# Reading a nanobody's interface with a cupin domain protein

The target is a cupin domain protein from Blastopirellula: MDIFNLDEVPAFTTKDSSEIRELLSHRNSAIRQQSLAEARIPIGRQTIAHYHKKTEEIYYITQGTAEMKIDGEVQSVTVGDAIAIPPGATHQITNTGAVELRLLCCCAPPYEDHDTVLLED

The starting binder is a nanobody: EVQLVESGGGLVQAGGSLGLSCSASGLDIRFFQMGWYRQAPGKQREFVARISIEGVIEYADTVKGRFTISRDNAKNTVYLQMNSLKPEDTAVYYCSSVFRFLARYWGQGTLVTVSS

Backbone model:
């Protein structure tokens, strides 16, 4: 049985203290069709604007408040919100709150580095 | 501190070859997309080549068949072999590393000049 706790999963911590933890994917479990990760974004920080070539993504906010931008549309999101991100949709999330932003990232097909295109390319 | 240090740039005749390298410190390139970009004077920085953590390689159309990206994880170093160089390849070449959608790092650049 493949069970992982956030405290067991290593994080990469960026220069601005953003973190990502891959909880379940084809790399560490028997799952082949989807992946689950947690992202943590410090106050006032944001992801790099990007899109995925093939994968559709769900963000689920577990802590904090943020501004979500998808293809130019901007909306505020908070704890308990689920956000649909279709393949090819450019998206960026910004922590606009007073605490560390935490969200789950679900990808189907699983997250792959080569499937992800940053807009600064 | 993350540092990417390019080397191997210089002056080369058209039709010649040049090998660039990028030594990384403060990160383990096994977990990063590594890439090369270039910027000619008065132009925007453009994509040249990248290699994903899964080993998937992409090239700009203008360099396909002439340039080869590779990585040596043991040396924490990325390479760009440039063959059949043209004057239009003249640019400052930058190494790039990317961690998912959270972080991107750039080197200082190395100048490549291709004379006719």
């Amino acid at each position: 049985m493949d069970i992982f706790n956030l405290d067991e999963v290593p994080a990469f911590t960026t220069k601005d203290s953003s973190e990502i933890r891959e909880l379940l994917s084809h790399r560490n479990s028997a799952i082949r069709q989807q992946s689950l990760a947690e992202a943590r974004i410090p106050i006032g920080r944001q992801t790099i604007a990007h899109y995925h070539k093939k994968t559709e993504e769900i963000y689920y906010i577990t802590q904090g408040t943020a501004e979500m931008k998808i293809d130019g549309e901007v909306q505020s999101v908070t704890v308990g919100d689920a956000i649909a991100i279709p393949p090819g949709a450019t998206h960026q999330i910004t922590n606009t709150g007073a605490v560390e932003l935490r969200l789950l990232c679900c990808c189907a097909p699983p997250y792959e580095d080569h499937d992800t295109v940053l807009l600064e390319d | 501190e993350v540092q990417l240090v390019e080397s191997g740039g210089g002056l080369v005749q058209a039709g010649g070859s040049l090998g660039l390298s990028c030594s990384a410190s403060g990160l383990d390139i096994r977990f990063f997309q590594m890439g090369w970009y270039r910027q000619a004077p008065g132009k925007q920085r453009e994509f040249v080549a990248r290699i994903s953590i899964e080993g998937v390689i992409e090239y700009a159309d203008t360099v396909k068949g002439r340039f080869t990206i590779s990585r040596d994880n043991a040396k924490n170093t990325v390479y760009l072999q440039m063959n059949s160089l043209k004057p239009e390849d003249t640019a400052v070449y930058y190494c790039s590393s990317v961690f998912r959608f959270l972080a991107r790092y750039w080197g200082q650049g190395t100048l490549v000049t291709v004379s006719s």

Residues are numbered sequentially along each chain, not by an antibody scheme. Every structure and every effect on binding here is predicted, with nothing measured.

In the starting model, the binder's CDR3 lies against target strand residues including Ile20 and His50, and loop residues including Phe12 and Tyr111. CDR2 meets the target's Glu112, Asp113 and His114. Each mutant is built on and compared with the reference, the best design so far.

## F99M+L102I

Would F99M+L102I be expected to help or hurt the interaction? Hurt. In the reference, CDR3's Phe99 rests on the target's Phe12 and Ile20, and Leu102 covers Thr14 and Ser18 through Ile20. The mutant cannot be placed confidently. Both substitutions remain hydrophobic, so shape may matter, but their effects cannot be separated.

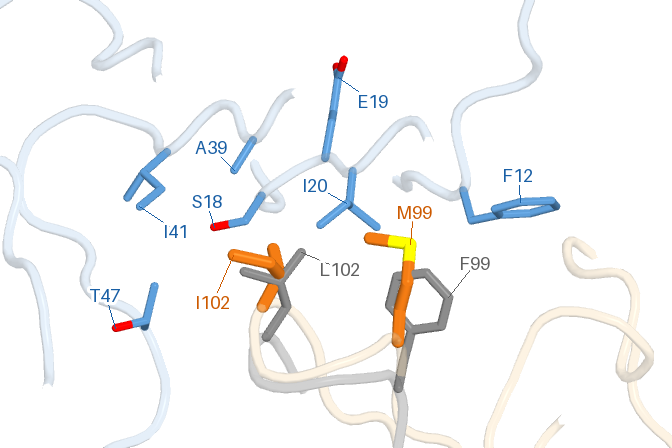
F99M+L102I, with old side chains gray, new ones orange and target residues, including Phe12 and Ile20, blue. Dashes in these pictures mark polar contacts in a single prediction; the text follows the consensus of the predictions, so the two can differ.

## V98L

In which direction does V98L move predicted binding? Neither, to speak of. Valine and leucine at this CDR3 position both touch the target's Leu118, and the extra carbon finds no new partner. We keep valine.

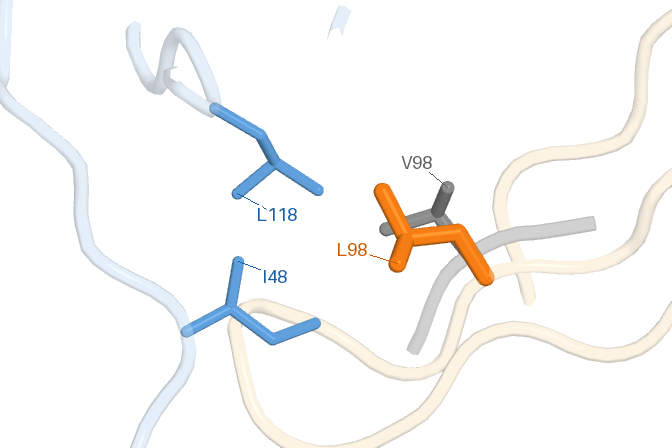
V98L with the target's Ile48 and Leu118.

## L102K

Is L102K likely to hurt the interaction? Yes, severely, and the model no longer settles on a reliable pose. Leucine's contact with the target's Ile20 and its neighbours probably calls for a nonpolar side chain, whereas lysine's charge is costly to bury.

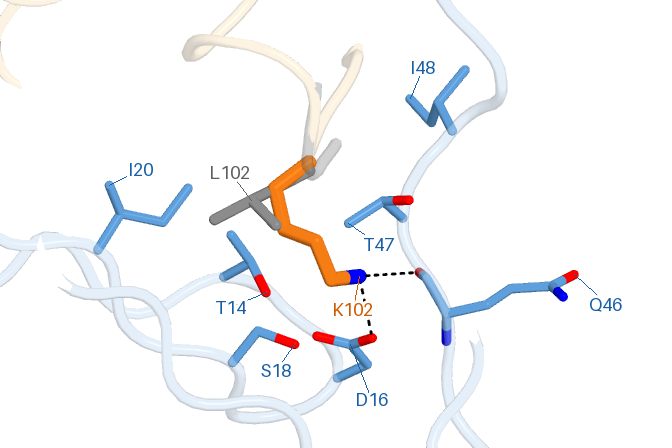
L102K with the target's Thr14, Ser18 and Ile20.

## R100W+F101W

What happens to predicted affinity with R100W+F101W? It rises, and this mutant becomes the reference. In CDR3, Arg100 pairs with the target's Glu22 but sits near the like-charged Arg27. Trp100 gives up both interactions, keeps Ile20 and Tyr111, and packs against Glu22 and Ala37.

Trp101 retains phenylalanine's backbone hydrogen bond to the target's Ile48 and its contacts with Ile20, Thr47 and His50, while trading Tyr111 for Ala39 and Cys105. Larger rings plausibly fill this largely hydrophobic surface better, though the credit belongs to the pair.

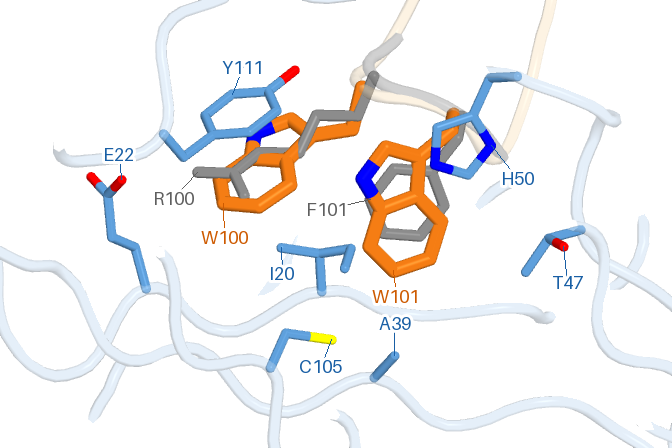
R100W+F101W with the target's Ile20, Glu22, Ala39, His50, Cys105 and Tyr111.

## Q33Y

Should we expect Q33Y to help or hurt? Hurt, and badly. Like glutamine, tyrosine at this CDR1 position touches the target's Asp113. However, the binder's Ser52, Ile53 and Glu54 lose packing against His114, Asp113 and Glu112, respectively. The rigid ring may be nudging CDR2 out of place.

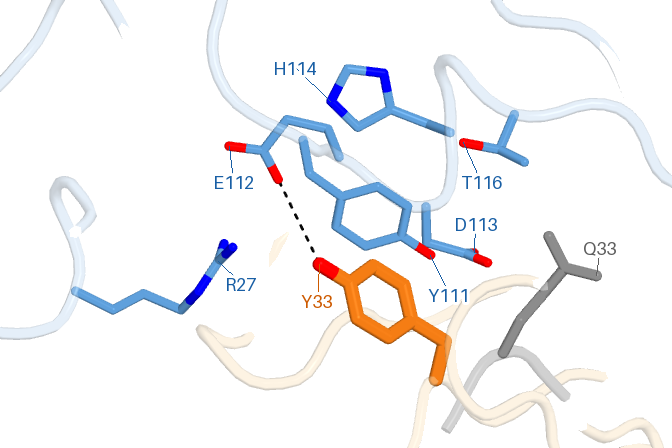
Q33Y with the target's Glu112, Asp113 and His114.

## F99L+W101G

Which way does modelled binding go with F99L+W101G? Steeply downward, leaving no trustworthy pose. Leucine removes the ring lying on the target's Phe12 and Ile20, while glycine removes the whole side chain reaching Ala39, His50 and Cys105. Lost packing is a likely cause, but we cannot apportion it.

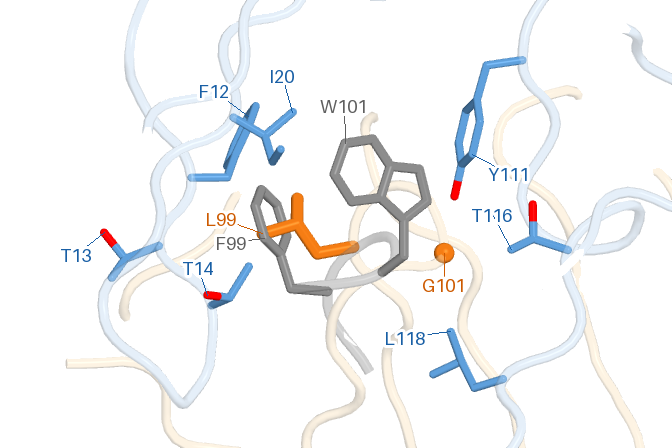
F99L+W101G with the target's Phe12, Ile20 and Tyr111.

## S52T+Y105F

Is S52T+Y105F likely to weaken the interaction? Yes, it is predicted to. In CDR2, Thr52 keeps serine's contacts with the target's Asp113 and His114. In CDR3, Phe105 lacks tyrosine's hydroxyl and loses the hydrogen bond to the target's Lys15 backbone.

Elsewhere, the binder's Phe31 replaces Phe32 against Phe12, Glu54 loses a hydrogen bond to His114, and Glu58 loses its salt bridge to Lys53. Either substitution could be responsible.

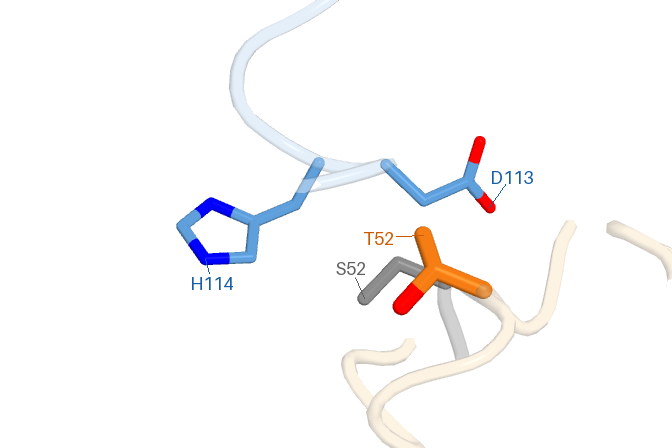
S52T with the target's Asp113 and His114.

## S52Y

What does S52Y do to computed affinity? It raises it sharply, giving us a new reference. Tyrosine meets the same target residues as serine, Asp113 and His114, but its ring presumably covers them more fully. The binder's Gln33 also gains a hydrogen bond to Asp113, while the bridge from Glu58 to the target's Lys53 disappears.

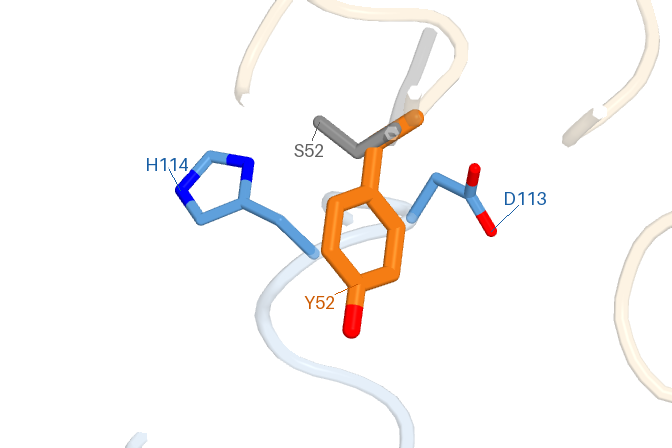
S52Y with the target's Asp113 and His114.

## Q33R

Would Q33R help or hurt in the model? Help, so it joins the reference. Glutamine hydrogen-bonds to the target's Asp113. Arginine forms salt bridges with Asp113 and Asp121 and hydrogen-bonds to the backbones of Asp113 and Thr116. A long, flexible, positive side chain seems to suit this acidic patch in a way tyrosine does not. The binder's Tyr105 also gains contact with Phe12.

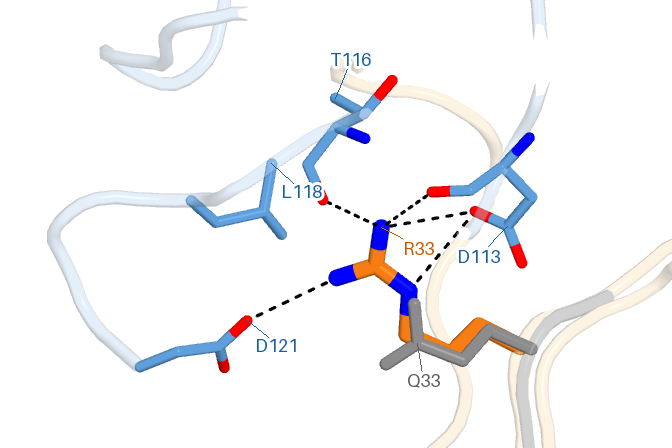
Q33R with the target's Asp113, Thr116 and Asp121.

## Y105R

Where does Y105R take predicted binding? Far downward. Tyrosine lies against the target's Phe12 and Lys15 and hydrogen-bonds to the Lys15 backbone. Arginine keeps only the Lys15 packing and puts two positive charges close together. The binder's Val2 also leaves Phe12, and new contacts elsewhere evidently fail to compensate.

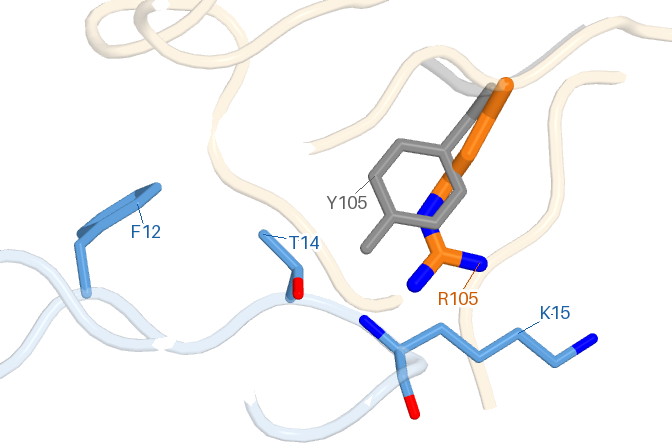
Y105R with the target's Phe12, Thr14 and Lys15.

## F32R

Is F32R likely to harm binding? Yes, the predicted loss is large. CDR1's Phe32 packs against the target's Phe12, whereas arginine only grazes Thr13. The binder's Phe31 moves onto Phe12, but Val2, Trp100 and Leu102 each lose contact with a target residue. The aromatic pairing may help seat the wider interface.

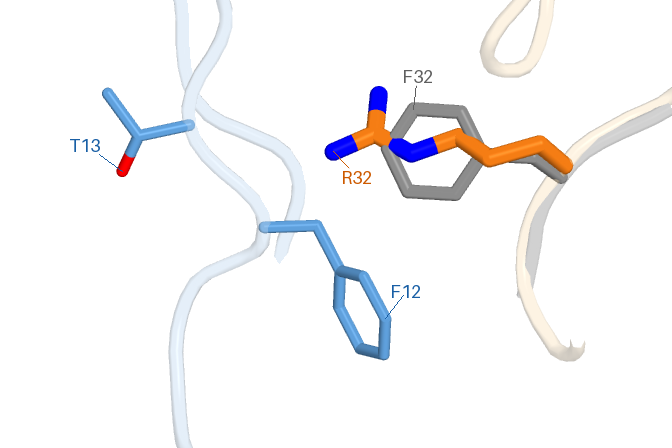
F32R with the target's Phe12 and Thr13.

## Y52S

What happens to predicted affinity with Y52S? It falls. Serine still touches the target's Asp113 and His114, so the contacts alone do not explain the drop. The reversal does support a benefit from tyrosine even with Arg33 in the binder.

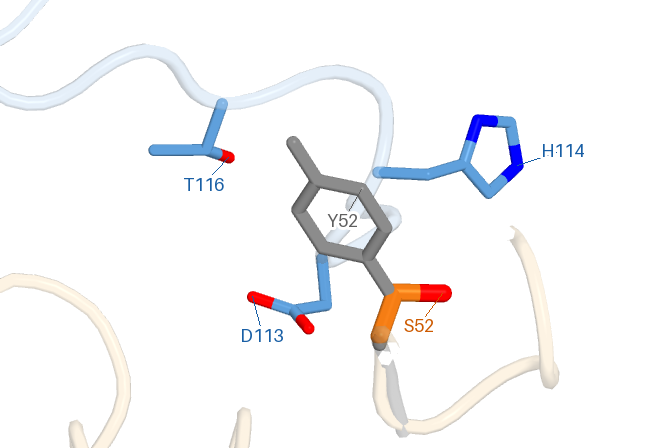
Y52S with the target's Asp113, His114 and Thr116.

## L102N

Is L102N expected to help or hurt? Hurt, by a wide margin. Asparagine gains a hydrogen bond to the target's Ser18 backbone but abandons leucine's packing on Glu19 and Ile20. Among other shifts, the binder's Trp101 loses Cys105 and Ala103 loses Thr14. As with lysine, polarity appears a poor exchange for hydrophobic fit.

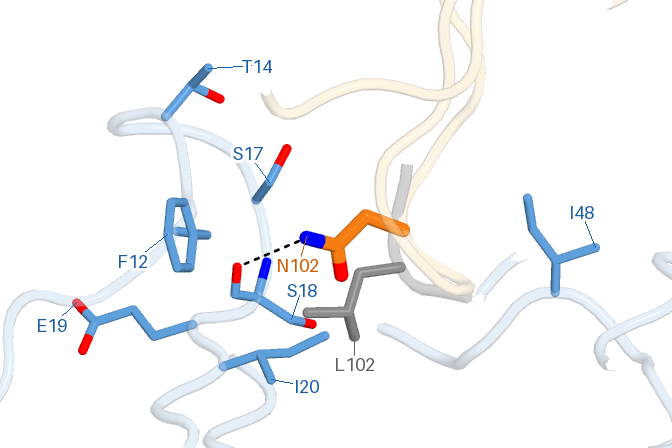
L102N with the target's Ser18, Glu19 and Ile20.

## E54Y

In which direction does E54Y shift computed binding? Strongly downward. CDR2's Glu54 looks awkward beside the target's acidic Glu112 and Asp113, yet it packs there and hydrogen-bonds to His114 and to the backbones of Asp113 and His114. Tyrosine surrenders all this to pack against and hydrogen-bond with Arg27. Glutamate's network apparently outweighs the repulsion.

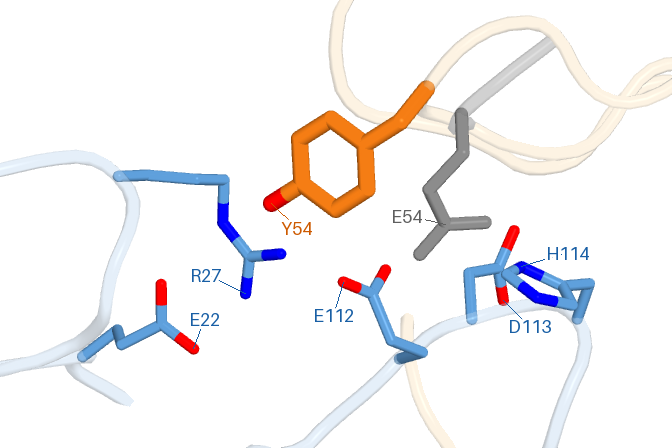
E54Y with the target's Arg27, Glu112, Asp113 and His114.

## R50L+F99W

Is R50L+F99W likely to hurt? No, predicted binding stays about the same, and the reference stands. In CDR2, Leu50 loses arginine's salt bridge to the target's Asp121. Trp99 keeps Phe12 and Ile20 and adds Thr14, while the binder's Trp101 gains Tyr111 and Arg104 hydrogen-bonds to Lys15. Gains may offset a loss, or both substitutions may be nearly neutral.

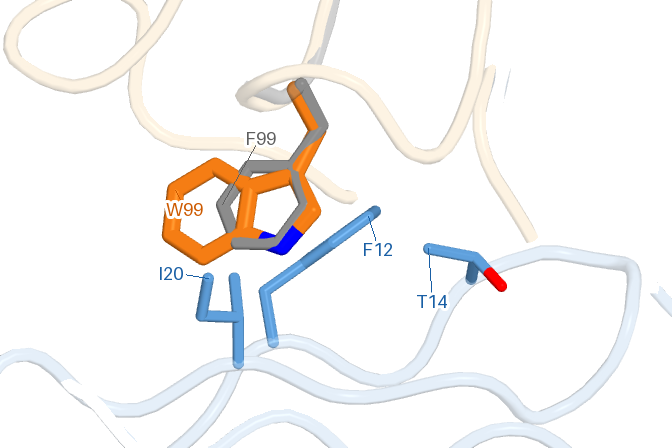
F99W with the target's Phe12, Thr14 and Ile20.

## V56Q

What becomes of predicted affinity with V56Q? It holds steady, so valine stays. Glutamine at this CDR2 position keeps the packing on the target's His114 and adds a hydrogen bond to it. That bond may merely replace one to water.

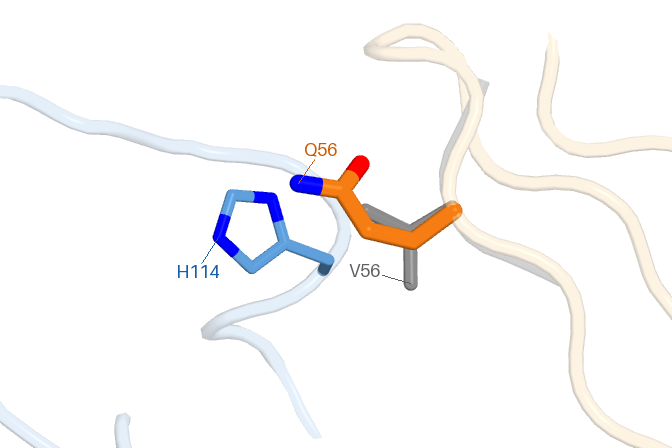
V56Q with the target's His114.

## What the target wants

The best design carries Q33R+S52Y+R100W+F101W, with a confidently modelled interface and predicted binding far better than at the start.

Its sequence is: EVQLVESGGGLVQAGGSLGLSCSASGLDIRFFRMGWYRQAPGKQREFVARIYIEGVIEYADTVKGRFTISRDNAKNTVYLQMNSLKPEDTAVYYCSSVFWWLARYWGQGTLVTVSS

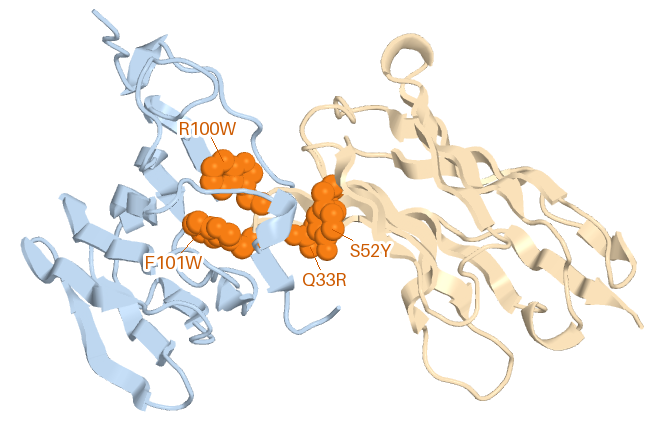
The final complex, with the target pale blue, the binder pale orange and side chains that differ from the start as orange spheres.

Around the target's Ile20, the predictions favor large hydrophobic side chains: the binder's Trp100 and Trp101 together, Leu102, and probably an aromatic at 99. Near the target's Phe12 and Lys15, they favor Phe32 and Tyr105. Along the target's stretch from Glu112 to Asp121, they favor Arg33 for charge pairing, Tyr52 for packing and Glu54 for hydrogen bonding. Binder positions 56 and 98 tolerate the replacements tried.

The predictions argue against lysine or asparagine at binder position 102, arginine at 32 or 105, tyrosine at 33 or 54, and shrinking 99 and 101 together. A new hydrogen bond is not enough to improve predicted binding, especially when it costs existing packing.